# Shaping a minibinder for a DUF7041 protein

The target is a DUF7041 domain-containing protein from Neoptera, possibly just one domain of it.

Target sequence: MASDILGTTKQGRVQVPPFWPERPAIWFAQLEGQFELAGITADKTKFYYVTSNLDQKAALEVEDIITTPPATGKYQKIKDEICKRLSVSQEQRIRQLLEGEEIGDRTPSQFLRHLRNLAGSSSIVPDDFLRTIWVSRLPRTMQAILATQDSADLNKVAELADKIKETNSCGQIAPLNWQTKSKKPTRVDK

Starting binder: SPPPPGTPAGRRYLRRRLRRLDRAIRTMEPGMEMARNMGEVYAFFERVLAMLEADRAEVRRLL

A model of the two together, with the target as the first chain:
């Protein structure tokens, strides 16, 4: 009686966990536990709980199923396709992260943010691995300097990298000796 | 779309891609080591590595 107040209806109160795009199989397992606790068995009802609780990216991945669902087996179809398509999309993003990303015109901090967007959650790509990839794409002399940094705060390491790049571009210090010995630098080489 | 494999532009594209695939595979070694005790994360990286190795083999075959 009193326990019905906080979101239990007679037939439908499901406490949907926040969608977890990096681990959709776990999210579906949690959701199915809630269906059992709430006594939800109807295929269409389960389907609508899924479609109303996806983030925008996942909804776009299964737009075809949302707009034109099968006549039967709606829940199992959308569950299977979400798990498959997000895994493929995640694998493709990690391949892009590993194979193809270059810093370009970005600052080190902007590049780190871009790599984090590709990597997604730290539950799949740990920060130590992300740091290894990010550092490997910076100029080699900057890699050597950053290798001496013990900070666990990757954002602070990226701020240092920004300052190193800015200082060498401005020539304000006898740097850090960034140029090859075969060139005629305008500043001190290492 | 990539240029045809048998052309000079296609070979240039494939050689560049081969270098990037080699780098990606080399980068996977520390990532696999970091994930060794993380079960599903390790299995995920094994699938990614297998895809990269298959791509590298295909690029080598086309060159």
């Amino acid at each position: 009686m009193a326990s019905d107040i906080l979101g239990t209806t007679k037939q439908g109160r499901v406490q949907v966990p926040p969608f977890w795009p990096e681990r959709p199989a776990i999210w579906f397992a949690q959701l199915e536990g809630q269906f059992e606790l709430a006594g939800i068995t109807a295929d269409k009802t389960k389907f609508y709980y899924v479609t109303s609780n996806l983030d925008q990216k996942a909804a776009l991945e299964v737009e075809d199923i949302i707009t034109t669902p099968p006549a039967t087996g709606k829940y199992q179809k959308i569950k299977d396709e979400i798990c498959k398509r997000l895994s493929v999309s995640q694998e493709q993003r990690i391949r892009q992260l590993l194979e193809g990303e270059e810093i370009g015109d970005r600052t080190p901090s902007q590049f780190l943010r871009h790599l984090r967007n590709l990597a997604g959650s730290s539950s799949i790509v740990p920060d130590d691995f992300l740091r290894t990839i990010w550092v490997s794409r910076l100029p080699r002399t900057m890699q050597a300097i950053l290798a001496t940094q013990d900070s666990a705060d990757l954002n602070k390491v990226a701020e240092l990298a920004d300052k190193i790049k800015e200082t060498n571009s401005c020539g304000q210090i006898a740097p850090l000796n960034w140029q090859t010995k075969s060139k005629k630098p305008t500043r001190v080489d290492k | 779309s990539p240029p045809p494999p048998g052309t000079p532009a296609g070979r240039r594209y494939l050689r560049r891609r081969l270098r990037r695939l080699d780098r990606a595979i080399r980068t996977m070694e520390p990532g696999m080591e970091m994930a060794r005790n993380m079960g599903e994360v390790y299995a995920f990286f094994e699938r990614v590595l297998a895809m990269l190795e298959a791509d590298r083999a295909e690029v080598r075959r086309l060159l």

Every structure and binding effect described here is inferred by computation, not observed in an experiment.

## The two helices and their target contacts

What happens on changing the binder's alanine 24 to methionine, where the first helix rests against the target's Leu98 and Glu99? The calculation disfavors the variant, and the starting design remains the template. No reliable bound arrangement emerges, so a lack of room for methionine is only a guess.

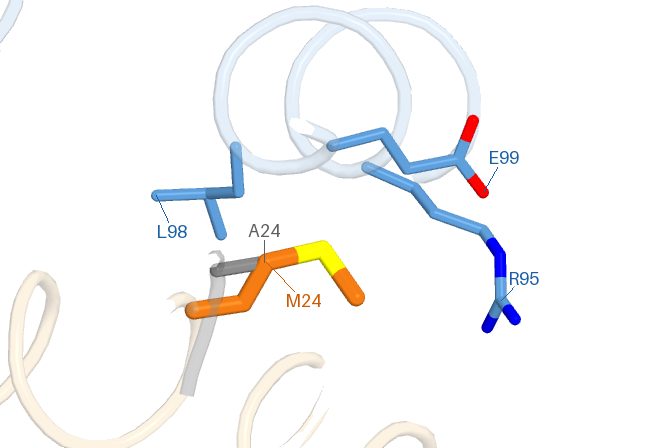
Alanine 24 to methionine near the target's Arg95, Leu98 and Glu99, with the old side chain gray, the new one orange and target residues blue. The close-ups each come from a single predicted structure, whose polar contacts are dashed; some don't hold up in repeat predictions, and the text doesn't count them.

How does the binder fare with proline 30 to isoleucine, phenylalanine 44 to isoleucine and methionine 51 to histidine? Pro30 has no steady partner; on the second helix, Phe44 touches the target's Gln90, Glu91, Ile94 and Ile124, and Met51 its Glu91 and Arg95. This variant scores above the start and becomes the template. Ile30 reaches the target's Thr132, while Ile44 keeps Gln90 and Glu91, and His51 keeps Arg95. Replacing a helical proline with a nonpolar contact may help, but the three effects cannot be separated.

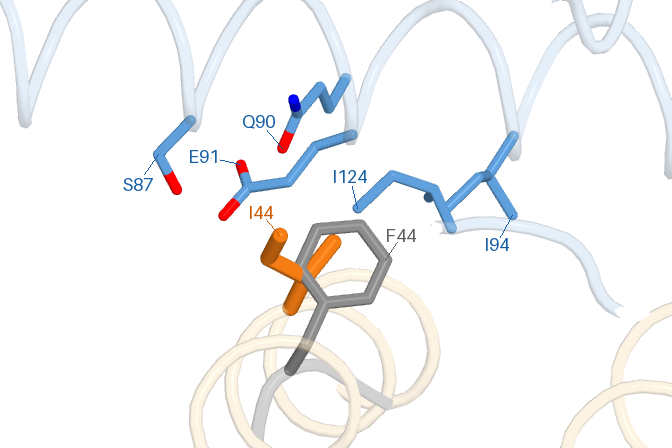
Phenylalanine 44 to isoleucine among the target's Gln90, Glu91, Ile94 and Ile124.

What about arginine 17 to tyrosine, isoleucine 30 to leucine and arginine 47 to alanine? The binder's Arg17 forms a salt bridge with the target's Glu99, Ile30 lies against Thr132, and Arg47 bonds to Ser87 and Glu91. The prediction puts this variant far behind. Tyr17 hydrogen-bonds to the target's Arg95, but both salt bridges vanish and Leu30 only grazes Thr132. The losses may add up.

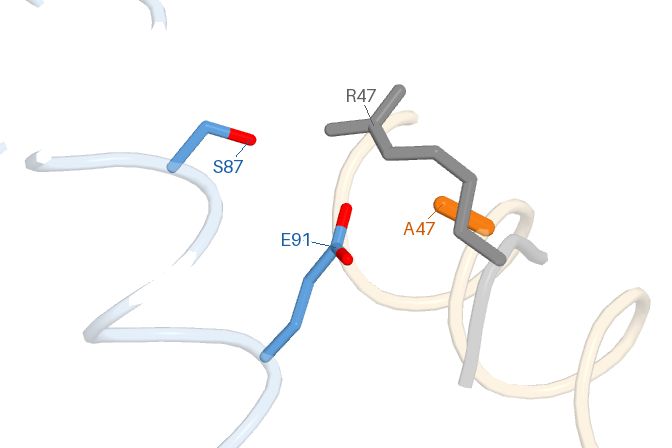
Arginine 47 to alanine beside the target's Ser87 and Glu91.

Methionine 34, on the first helix, covers the target's Asp128 and Phe129, so what follows from changing it to valine? By the model, the variant is less likely to bind. Val34 touches the target's Pro126 instead, suggesting that this patch needs methionine's flexible reach.

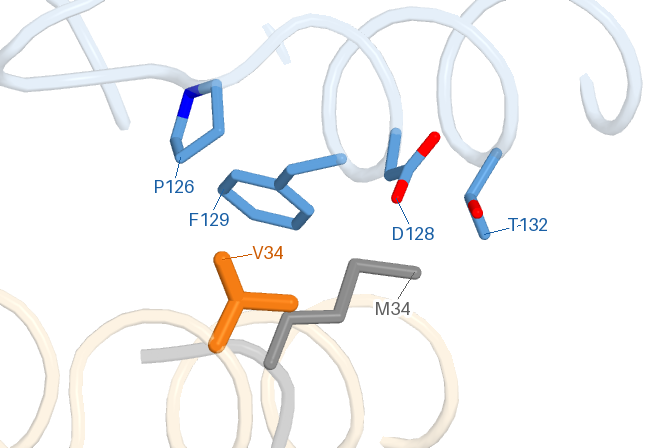
Methionine 34 to valine near the target's Pro126, Asp128 and Phe129.

What comes of pairing glutamate 29 to arginine with methionine 38 to glutamate? Glu29 has no lasting target contact, and Met38, in the binder's loop, brushes the target's Arg23 and Ser123. The calculation favors the pair, which becomes the template. Arg29 also finds no partner, but Glu38 forms a salt bridge with the target's Arg23. That charge match is the likelier explanation, though neither swap is tried alone.

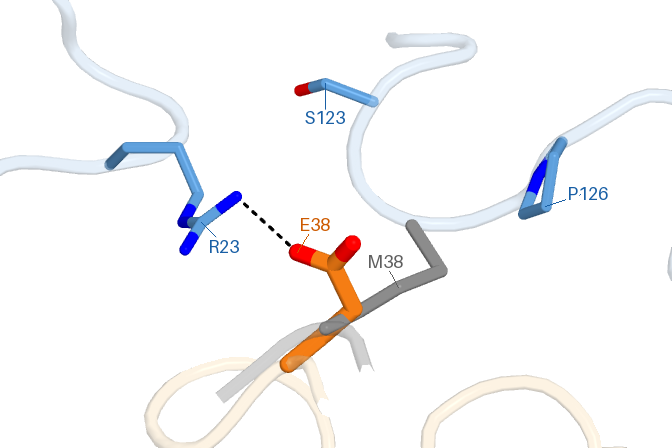
Methionine 38 to glutamate near the target's Arg23, Ser123 and Pro126.

## Facing Glu91, Leu98 and Phe129

How do alanine 24 to leucine and arginine 47 to lysine fare together? Ala24 sits against the target's Leu98, and Arg47 engages Ser87 and Glu91. The variant scores far below the template. Leu24 still meets Leu98, and Lys47 keeps the Glu91 salt bridge but loses Ser87. The binder's Arg20 and Arg23 both lose their salt bridges to the target's Glu102, so extra bulk at position 24 may displace the first helix.

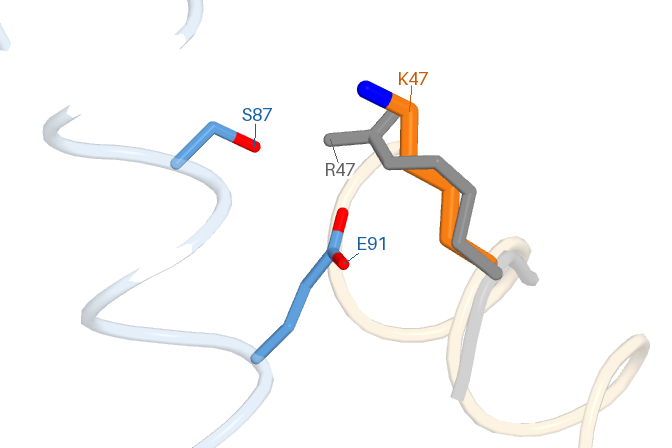
Arginine 47 to lysine beside the target's Ser87 and Glu91.

What if the swaps are leucine 21 to tyrosine, valine 48 to leucine and histidine 51 to arginine? Leu21 skims the target's Glu99, Val48 nestles against Glu91, Ile94 and Arg95, and His51 hydrogen-bonds to Arg95. The calculation strongly disfavors this combination. Tyr21 gains a hydrogen bond to Glu99, but Leu48 loses Arg95, and Arg51 brings a positive charge close to that same arginine. Repulsion plausibly contributes.

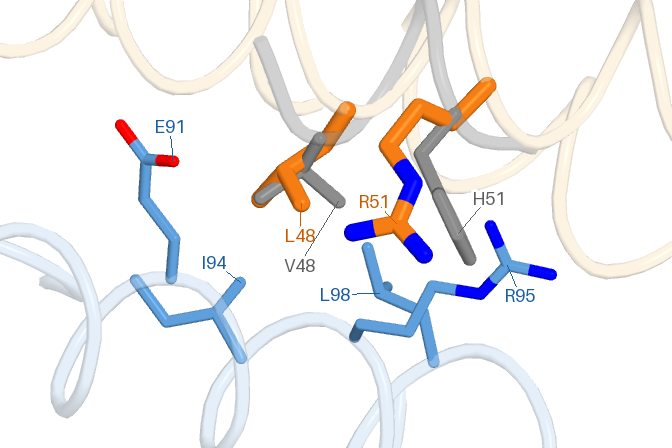
Valine 48 to leucine and histidine 51 to arginine, facing the target's Glu91, Ile94, Arg95 and Leu98.

Where do arginine 23 to lysine, glutamate 38 to lysine and valine 48 to isoleucine leave the binder? Its Arg23 pairs with the target's Glu102 and lies near Ser136 and Arg137, its Glu38 pairs with the target's Arg23, and Val48 touches Glu91, Ile94 and Arg95. This variant comes out behind in the prediction. Ile48 preserves its contacts, Lys23 bonds to the backbone of Ser136, and Lys38 has no steady partner. The two lost salt bridges are the probable cost.

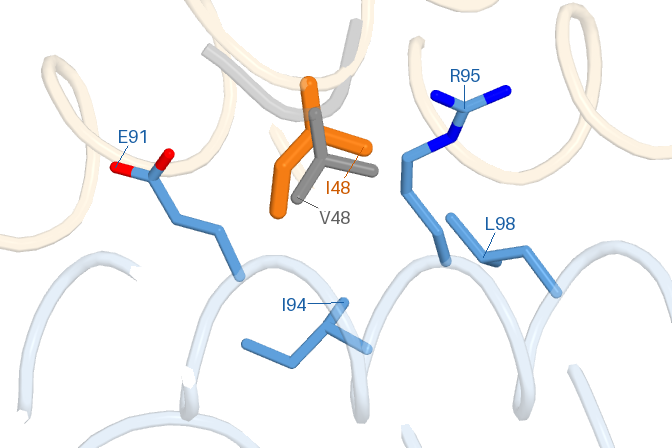
Valine 48 to isoleucine against the target's Glu91, Ile94 and Arg95.

Glycine 31, on the first helix, only just reaches the target's Phe129; what does changing it to alanine do? The model finds the variant much less likely to bind. Ala31 contacts Phe129, but the binder's Met34 loses that ring and its Glu40 loses a salt bridge to the target's Arg23. Even one methyl group seems to wedge the surfaces apart.

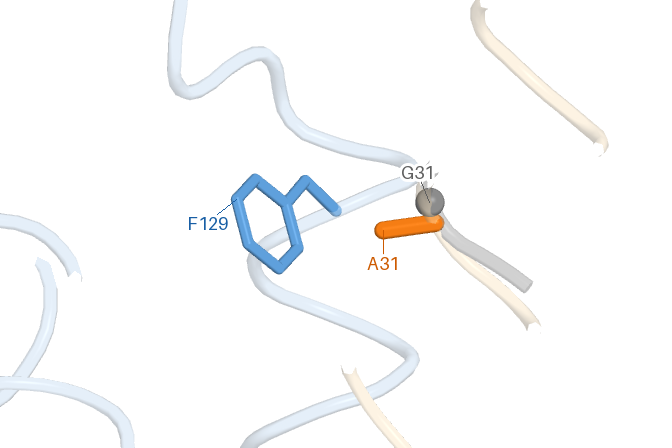
Glycine 31 to alanine beside the target's Phe129.

## Around Arg23, Arg95 and Glu99

What is the effect of arginine 16 to serine with glutamate 40 to leucine? Arg16 has no steady target contact, whereas Glu40, on the second helix, pairs with the target's Arg23 and hydrogen-bonds to its Ala25 backbone. The variant scores below the template. Ser16 stays out of contact, and Leu40 merely brushes that arginine. A nonpolar side chain cannot make glutamate's bonds, which may contribute.

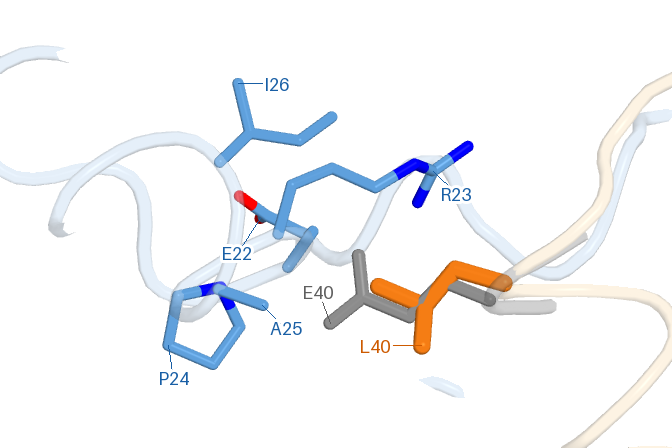
Glutamate 40 to leucine near the target's Arg23, Pro24 and Ala25.

How does arginine 47 to alanine behave alongside leucine 52 to tyrosine? Arg47 bonds to the target's Ser87 and Glu91, and Leu52 leans on Glu99. The prediction comes out about level, so the template stays. Ala47 gives up both bonds, while Tyr52 spreads over Arg95, Leu98 and Glu99, hydrogen-bonding to the last. Either gain offsets loss, or Arg47 matters less than its contacts imply.

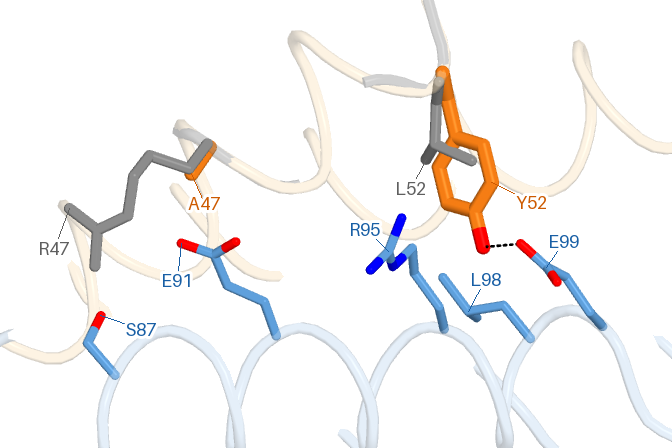
Leucine 52 to tyrosine and arginine 47 to alanine, with the target's Ser87, Glu91, Arg95, Leu98 and Glu99.

And what of arginine 16 to lysine, glutamate 40 to lysine and leucine 52 to phenylalanine? Arg16 is unpartnered, Glu40 holds the target's Arg23 and Ala25, and Leu52 touches Glu99. The variant scores about the same and is not kept. Lys16 makes no steady contact and Lys40 loses glutamate's bonds, but Phe52 covers the target's Arg95, Leu98 and Glu99. Again, an aromatic ring may compensate for lost polar contacts.

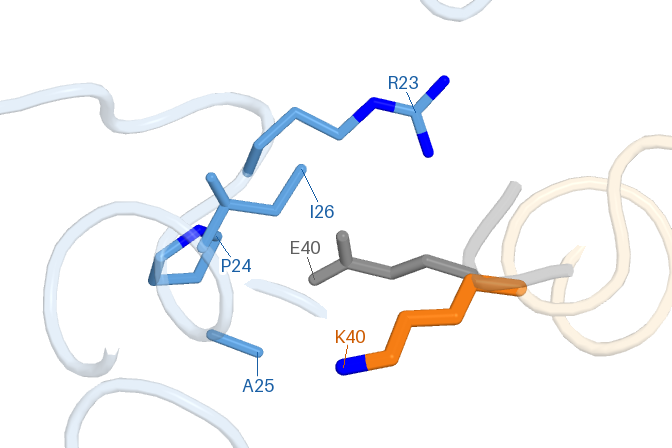
Glutamate 40 to lysine near the target's Arg23 and Ala25.

Does changing arginine 17 to glutamate matter, given its salt bridge to the target's Glu99? The calculation shows no clear preference, and the template stands. Glu17 has no steady partner, while the binder's Asp55 now pairs with the target's Arg95. The original bridge appears dispensable.

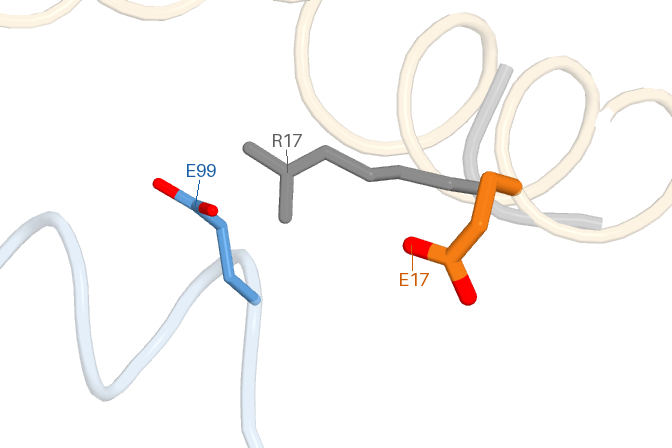
Arginine 17 to glutamate near the target's Glu99.

What about glutamate 33 to alanine, at a first-helix position with no lasting target contact? By the model, binding is about as likely as before, and the swap is left out. Ala33 makes no contact either, consistent with a position outside the interface.

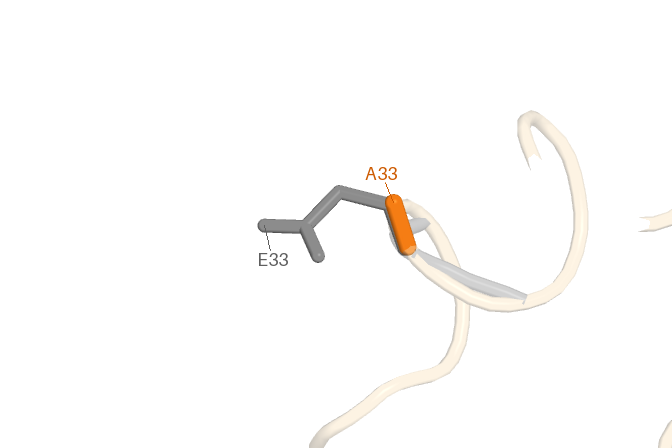
Glutamate 33 to alanine, with no target residue close enough to draw.

Histidine 51 touches and hydrogen-bonds to the target's Arg95, so what happens on changing it to glutamine? The variant comes out ahead in the prediction and becomes the template. Gln51 hydrogen-bonds to the target's Glu91 instead. The binder's Leu52 and Asp55 now engage Arg95, and Ile44 reaches Ile124. A flexible, neutral amide probably suits a site between opposite charges.

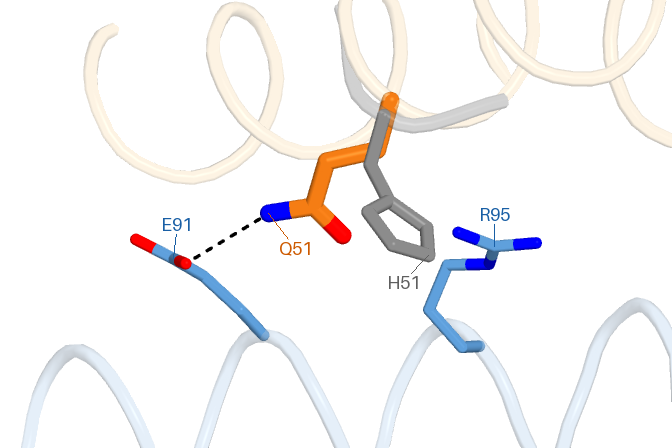
Histidine 51 to glutamine beside the target's Glu91 and Arg95.

## The whole interface

This last template is the best design overall and scores far above the start, with a confidently predicted interface. It carries the new residues Arg29, Ile30, Glu38, Ile44 and Gln51.

Final binder: SPPPPGTPAGRRYLRRRLRRLDRAIRTMRIGMEMARNEGEVYAIFERVLAQLEADRAEVRRLL

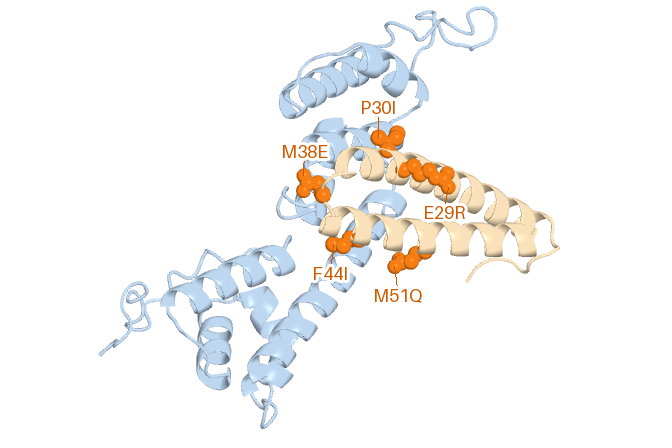
The final complex, with the target pale blue, the binder pale orange and side chains that differ from the start as orange spheres.

The predictions favor a largely nonpolar core on the binder. Thr27, Met28, Ile30 and Met34 cover the target's Leu98, Phe129, Thr132 and Ile133, while Ile44, Phe45 and Val48 meet its Ile94 and Ile124. Position 34 prefers a long side chain, position 24 a small one, and position 31 glycine.

Around that core, the predictions favor matched polar partners: binder arginines 20 and 23 for the target's Glu102, binder glutamates 38 and 40 for the target's Arg23, Gln51 and Arg47 for Glu91, and Asp55 for Arg95. The support for most of these pairs is indirect. Positions 17 and 33 look tolerant, and position 52 seems to accept an aromatic ring. The clearest things to avoid are bulk at 24 or 31 and valine at 34; positive charge at 38 or 51 is also suspect, though tried only alongside other swaps.